# Side-chain replacements in a nanobody against a bacterial ABM domain-containing protein

A loop glutamate, just ahead of a β-strand, stood out at the site on this bacterial ABM domain-containing protein. The starting nanobody gathered CDR3 side chains around it and paired backbone with the strand, while CDR1 and CDR2 lay against a helical surface.

Target sequence: MIVVYAKSIVPEKNIDKYLEIAKKLAEETRKEKGNIFYEMVQDKNNRSVLAFIEKWENMEVLDKHMKTPHFTTFVPQLNELREGESELVIHEVLF

Starting nanobody: EVQLVESGGGVVQPGGSLRLSCAASGFTASFDIMYWYRQAAGIERELIAAIVGDIPINYVDSVKGRFTISRDNSENTMYLQMNSLRAEDTGLYYCARLYIYSRSPSGYIMAMSWGQGTLVTVSS

Computed backbone of the complex, before any changes:
């Protein structure tokens, strides 16, 4: 079982559009077999720091997620709205 | 430092064919998706097709059966074979790459790169 934290820096002018697209991505992702949760979070002290926090059964399920139509369609749109690169950290759940 | 260079654009009559190429350079990624987008004048870029490895996905309905995305075994070049071209296919065609690479054992970076585009004009 794994947790993914995927952080992006989003300019203030793009936050509303970013969240609109992110919501569509999350709605489809939650339907995927092996997705346990998929949430958008915002840093309480910096509105431009947005992240997906995700829980998946295993890496195989996560690999399949990245090949889905909703991932391949929406993630490029999110990338156009953010600054720089996204940072991802993958965690193994211990308890 | 991923660089993408499109080629193969030009002027063609309706019903004609073109083959676009996208040469990718830069470092090896753990995972990538390559894309073709197009942009007609005054319109936002439109996703045409995507490819993961050698498996095509995400053809937009308007090009299904007419366009074929492919990638060679070296993964250095992606193609778009465009058949039965129509006036509405006119636009600037962009190659794009979403890629993920490891910065540490558990830390990854996701980034996206764009080419500069190649112009396709379909006119009588």

Structures and binding changes alike were computational predictions, and none was checked by experiment. Numbering runs sequentially along each chain and follows no antibody scheme. Each variant was built on, and compared with, the best design so far, called the template.

## 1. Ile33Asn, Tyr35Asn and Leu98Trp

In CDR1, Ile33 touched target Phe71 and Thr72, while Tyr35 lay against Thr72 and Pro76 and hydrogen-bonded to the Thr72 backbone. CDR3's Leu98 met target Val75. Predicted binding was greatly reduced, and the variant could not be placed reliably. Stripping nonpolar surface while adding bulk may have spoiled the helical fit.

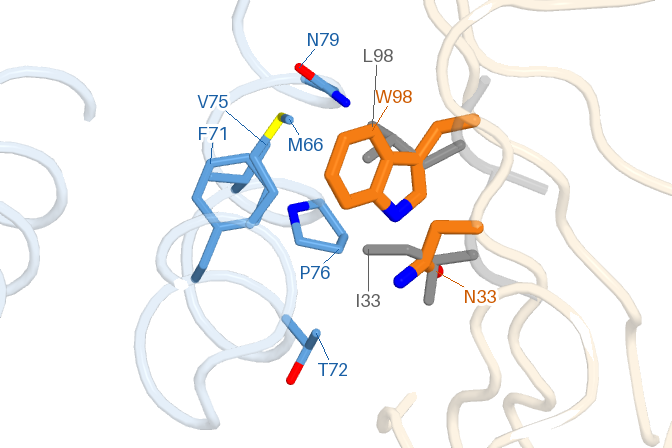
Leu98Trp and Ile33Asn near target Phe71, Thr72 and Val75, with old side chains gray, new ones orange and target residues blue. Dashes in these pictures mark polar contacts in a single prediction; the discussion ignores those that don't recur across predictions.

## 2. Ile109Arg

Ile109 in CDR3 rested against target Glu85 and Glu87. Arginine was predicted to be neutral and was not kept. It touched the same glutamates, and the binder's Tyr101 gained packing against Glu85. No salt bridge formed, perhaps explaining why the complementary charge added little.

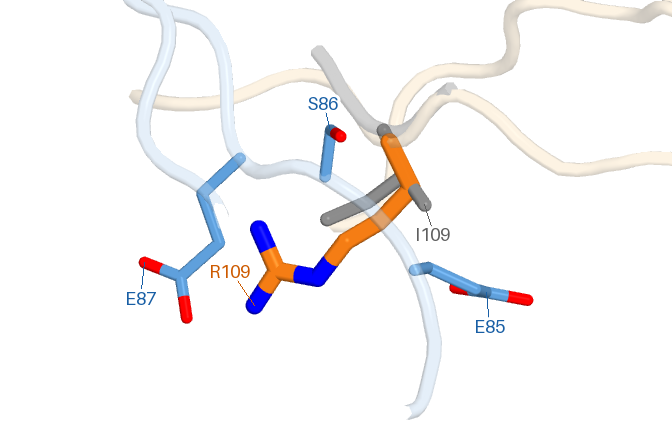
Ile109Arg beside target Glu85, Ser86 and Glu87.

## 3. Asn58Ile

CDR2's Asn58 touched target Pro69 and hydrogen-bonded to Thr72 and Thr73. Predicted binding was essentially unchanged, so the template stayed. Isoleucine lay against Pro69 and Thr72, suggesting that nonpolar contact could offset the lost hydrogen bonds.

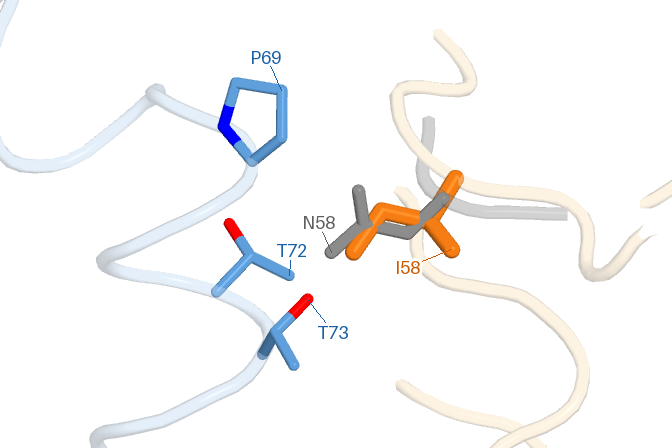
Asn58Ile with target Pro69, Thr72 and Thr73.

## 4. Phe31Glu, Tyr35Ser and Ile57Leu

CDR1's Phe31 contacted target Met66, Tyr35 covered target Thr72 and Pro76, and CDR2's Ile57 also met Thr72. This variant underperformed badly in silico and gave no dependable complex. A charge beside methionine and the loss of the tyrosine ring were plausible causes, though neither was isolated.

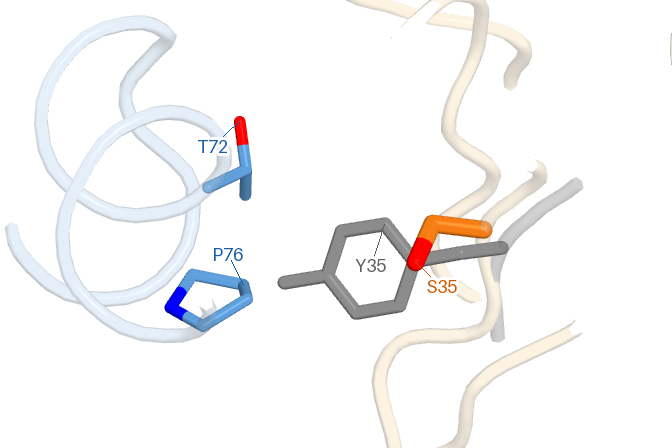
Tyr35Ser near target Thr72 and Pro76.

## 5. Tyr35Ala, Ala111Trp and Met112Tyr

Besides Tyr35 on the helical surface, these replacements involved CDR3's Ala111, against target Glu85, and Met112, against target Pro76 and Asn79. They were predicted to be strongly deleterious. The binding geometry was uncertain, but alanine could have left a gap while the aromatics crowded CDR3.

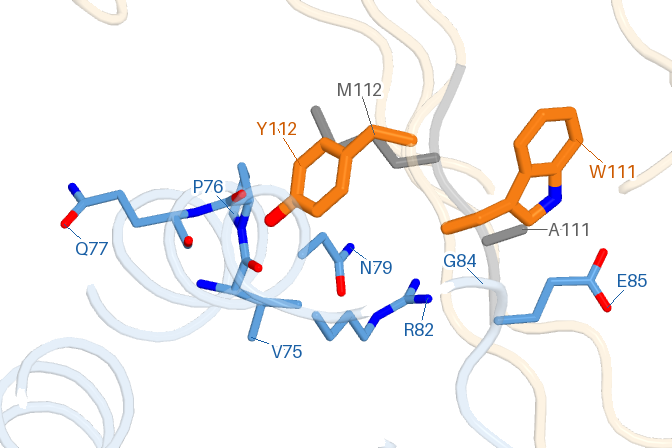
Met112Tyr and Ala111Trp, laid onto the template's pose, near target Pro76, Asn79 and Glu85.

## 6. Tyr35Gln, Arg103Glu and Met112Leu

CDR3's Arg103 formed a salt bridge with target Glu85, and the binder's Tyr35 and Met112 shared target Pro76. The combination was expected to reduce affinity. Gln35 kept the backbone hydrogen bond but stopped packing against target Thr72, Glu103 made no lasting contact, and Leu112 reached target Asn79 but not Pro76. Thinner packing or charge repulsion may have contributed.

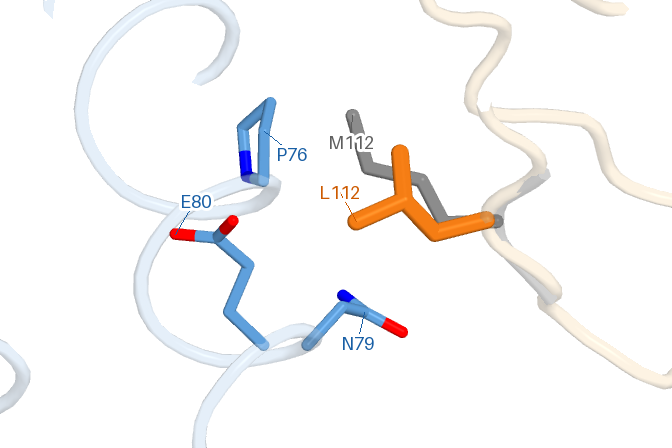
Met112Leu beside target Pro76, Asn79 and Glu80.

## 7. Tyr35His, Ile57Leu and Asn58Phe

All three original side chains contacted target Thr72. Replacing them was predicted to impair binding. His35 touched only target Pro76, Leu57 moved to target Lys67, and Phe58 met target Thr73. Uncovering Thr72 possibly outweighed new contacts from binder Leu47 to Thr73 and from binder Arg103 to target Glu87.

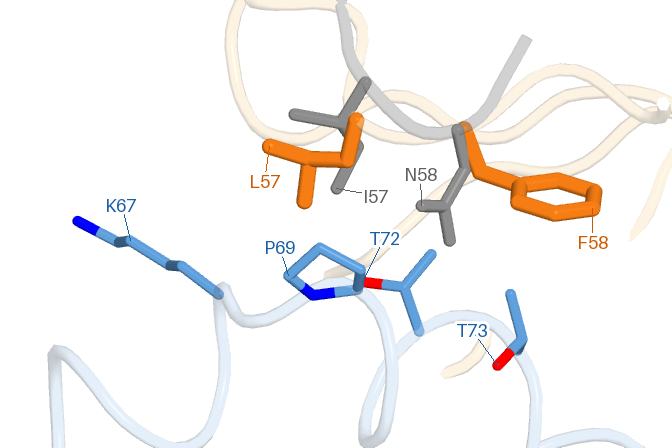
Asn58Phe and Ile57Leu with target Lys67, Pro69, Thr72 and Thr73.

## 8. Ala111Gly

Ala111 in CDR3 sat against target Glu85. With glycine there, predicted binding improved, and this variant became the template. Gly111 only grazed Glu85, but the binder's Tyr99 gained a hydrogen bond to it. Removing the methyl group may have given the glutamate and tyrosine room to meet.

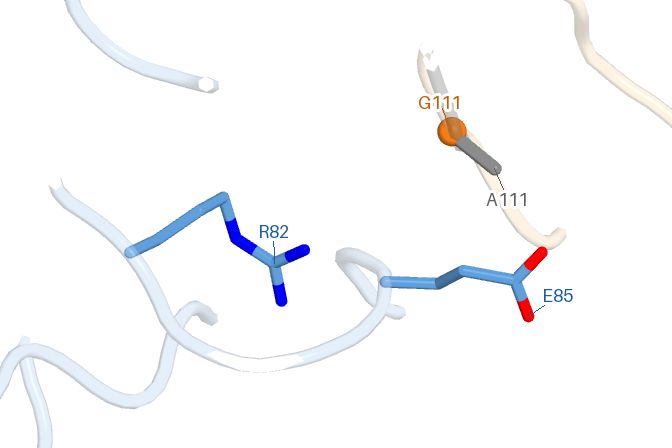
Ala111Gly near target Arg82 and Glu85.

## 9. Ser106Gly

CDR3's Ser106 made a main-chain hydrogen bond with target Ile90. The replacement left predicted binding about the same and was not carried forward. Gly106 had no persistent target contact, so this end of the strand pairing seemed to contribute little.

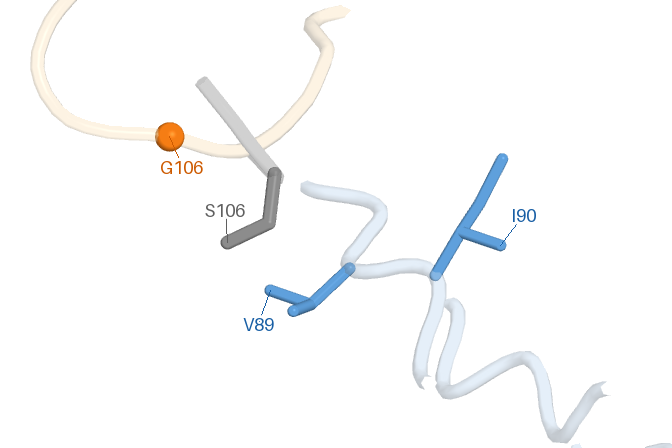
Ser106Gly beside target Val89 and Ile90.

## 10. Ile57Leu, Tyr108Leu and Met112His

CDR3's Tyr108 paired backbones with target Leu88 and leaned on Ile90. The binder's Ile57 met target Thr72, and its Met112 spanned target Pro76 and Asn79. The variant underperformed in silico. Leu108 preserved the pairing, but Leu57 made only glancing contact, His112 lost Pro76, and binder Asn58 lost its bond to target Thr73. These helical losses probably outweighed new polar contacts with target Glu85 and Glu87.

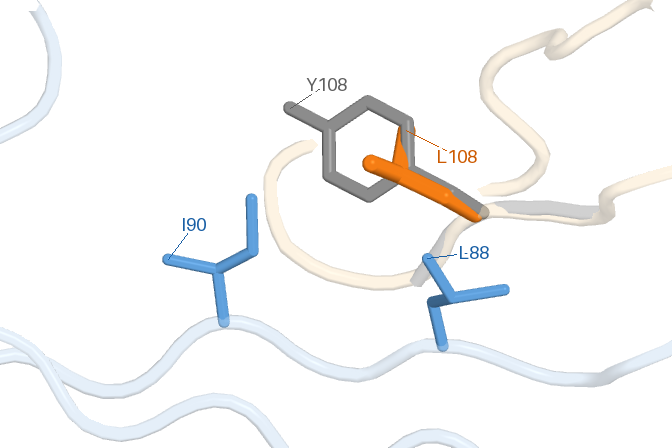
Tyr108Leu with target Leu88 and Ile90.

## 11. Leu98Phe, Met110His and Met112Tyr

In CDR3, Leu98 and Met110 shared target Val75, Met110 also paired with target Ser86, and Met112 covered target Pro76 and Asn79. A large drop in affinity was expected, and no credible bound arrangement emerged. Rigid rings may have fitted poorly where aliphatic chains had followed the surface.

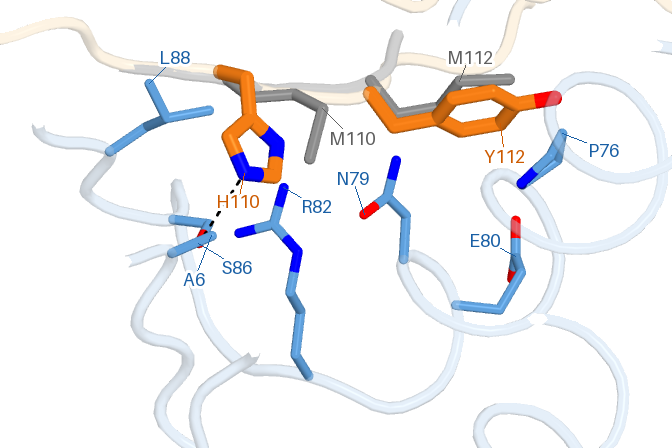
Met110His and Met112Tyr among target Pro76, Asn79, Arg82, Ser86 and Leu88.

## 12. Val52Asp, Asn58Ile and Met110Leu

CDR2's Val52 touched target Lys67, Asn58 bonded to target Thr72 and Thr73, and Met110 lay against target Val75 and Ser86. Predicted binding was reduced. Asp52 gained a salt bridge to Lys67, but Ile58 merely brushed the threonines, Leu110 made backbone bonds without methionine's packing, and binder Ile33 lost target Phe71. New charge pairing apparently did not repay the lost packing.

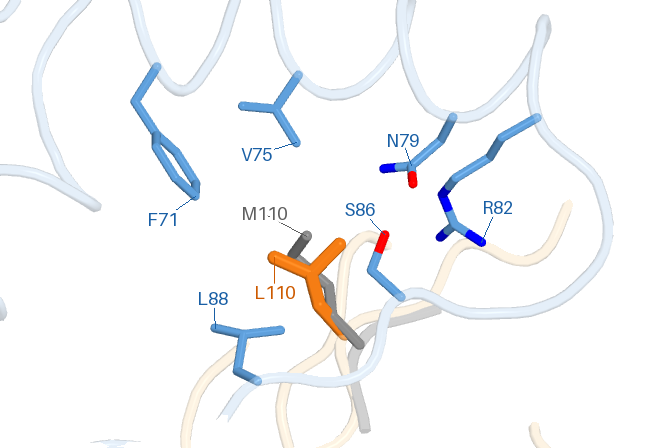
Met110Leu near target Val75, Arg82, Ser86 and Leu88.

## 13. Tyr35Gln, Tyr99Arg and Tyr108Lys

Tyr35 covered target Thr72 and Pro76, Tyr99 bonded to target Glu85, and Tyr108 ran along target Leu88 and Ile90. Their replacement was predicted to impair binding severely. Lys108 held the strand, but Gln35 offered only a hydrogen bond to the Thr72 backbone, and Arg99 found no stable partner. Binder Ile33, Asn58 and Leu98 also lost helical contacts, suggesting a wider loosening.

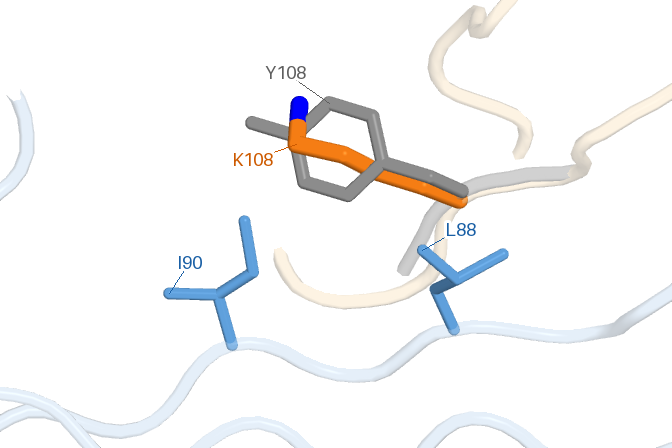
Tyr108Lys beside target Leu88 and Ile90.

## 14. Val52Ala, Leu98Tyr and Tyr99Leu

The original residues contacted target Lys67, Val75 and Glu85, respectively. In silico, the variant underperformed by a wide margin and had no trustworthy placement. Leucine lacked the hydroxyl that had bonded to Glu85, and tyrosine may have been too large beside Val75.

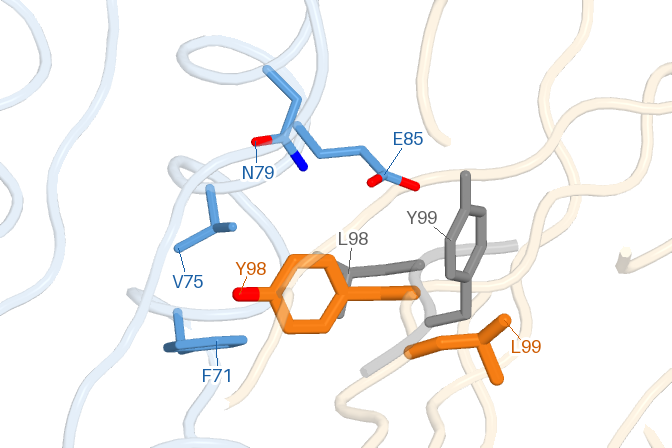
Leu98Tyr and Tyr99Leu with target Phe71, Val75, Asn79 and Glu85.

## 15. Ile57Leu, Asn58Ile and Ile109Arg

Ile57 touched target Thr72, Asn58 bonded to target Thr72 and Thr73, and Ile109 rested on target Glu85 and Glu87. Together the replacements were predicted to be beneficial, and all entered the template.

Leu57 reached target Lys67 while Ile58 covered Thr72. Arg109 formed a salt bridge with Glu87, and binder Tyr101 gained packing and a hydrogen bond with Glu85. Asn58Ile and Ile109Arg had each been neutral on the starting design, and Ile57Leu was never tried alone, so the gain may have depended on the combination or on Gly111.

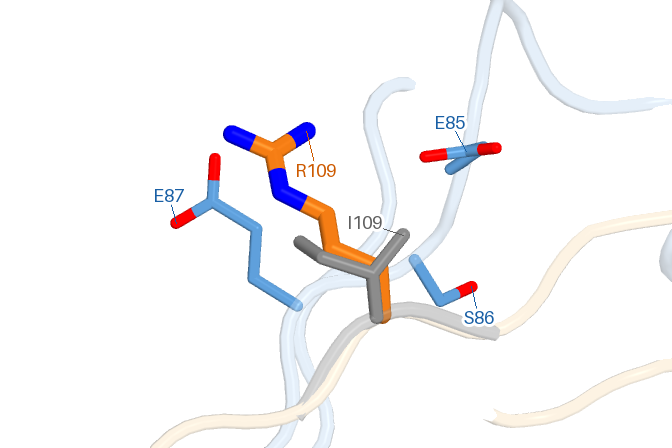
Ile109Arg alongside target Glu85, Ser86 and Glu87.

## 16. Val52Leu, Leu98Arg and Arg109Lys

Val52 met target Lys67, Leu98 met target Val75, and Arg109 paired with target Glu87. Predicted binding was sharply reduced, leaving no reliable model of the contacts. A charge beside nonpolar Val75 seemed the likeliest problem, although the milder replacements could not be cleared.

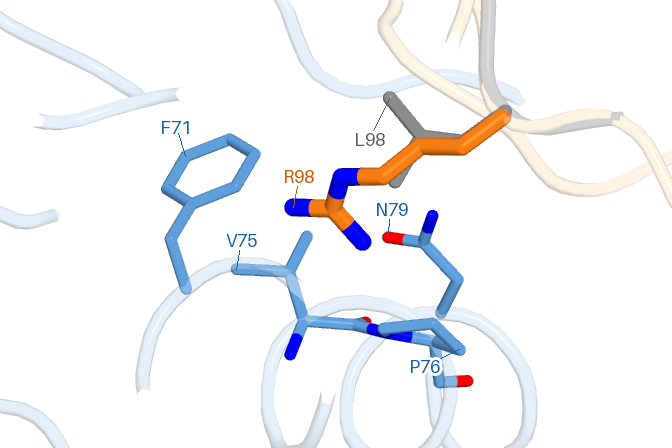
Leu98Arg, laid onto the template's pose, near target Phe71, Val75, Pro76 and Asn79.

## 17. Asp32Glu, Arg103Val and Ser106Gly

In this template, CDR1's Asp32 and CDR3's Arg103 had no consistent target contact, and Ser106 only skimmed target Val89. The variant outperformed the template in silico and replaced it. Gly106 made a main-chain hydrogen bond with target Ile90, Glu32 and Val103 stayed unengaged, and binder Ile58 lost its packing against target Thr72. Since Ser106Gly alone had been neutral, the contacts did not clearly explain the gain.

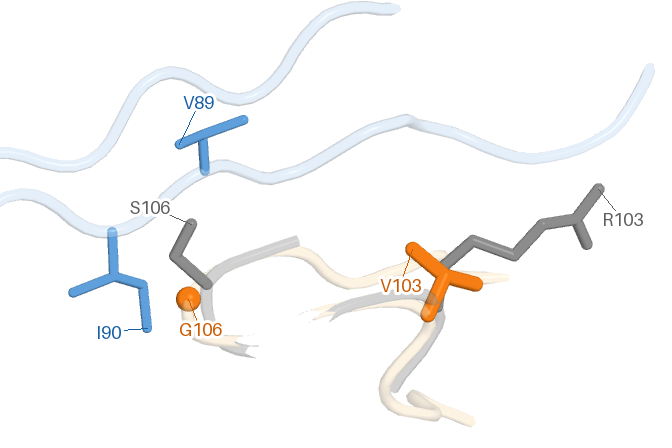
Ser106Gly and Arg103Val with target Val89 and Ile90.

## What the target wanted from a binder

Variant 17 was the best overall, with predicted binding greatly improved over the start. It carried Asp32Glu, Ile57Leu, Asn58Ile, Arg103Val, Ser106Gly, Ile109Arg and Ala111Gly.

Final nanobody: EVQLVESGGGVVQPGGSLRLSCAASGFTASFEIMYWYRQAAGIERELIAAIVGDIPLIYVDSVKGRFTISRDNSENTMYLQMNSLRAEDTGLYYCARLYIYSVSPGGYRMGMSWGQGTLVTVSS

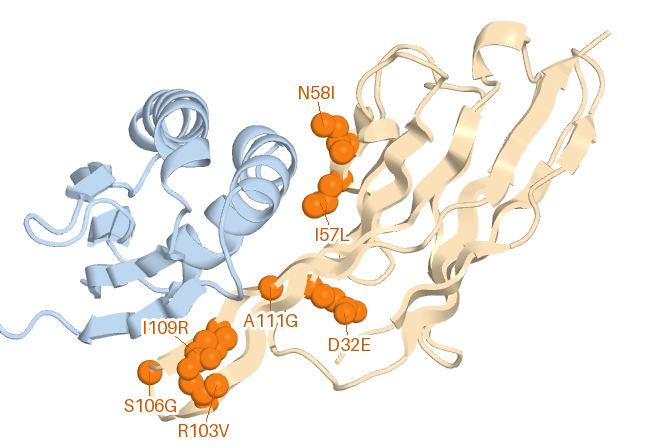
The whole final complex, with the target pale blue, the binder pale orange and side chains that differ from the start as orange spheres.

The predictions favored largely nonpolar cover of the target's helical surface, with binder Phe31 and Leu57 at target Lys67, Ile33 on Phe71, Tyr35 on Thr72 and Pro76, Leu98 and Met110 on Val75, and Met112 on Pro76 and Asn79. Along the strand, binder positions 106, 108 and 110 supplied backbone pairing, which at 108 survived quite different side chains.

Around target Glu85 and Glu87, the favored design offered the hydroxyls of Tyr99 and Tyr101, arginine at 109 and glycine at 111, the only replacement predicted to help on its own.

The predictions argued against shrinking Tyr35, putting rings or a charge at 98, and replacing Met110 or Met112, although these changes were only tried in combinations. Variants that gained salt bridges while giving up helical packing generally fared worse, so the models favored preserving that packing first.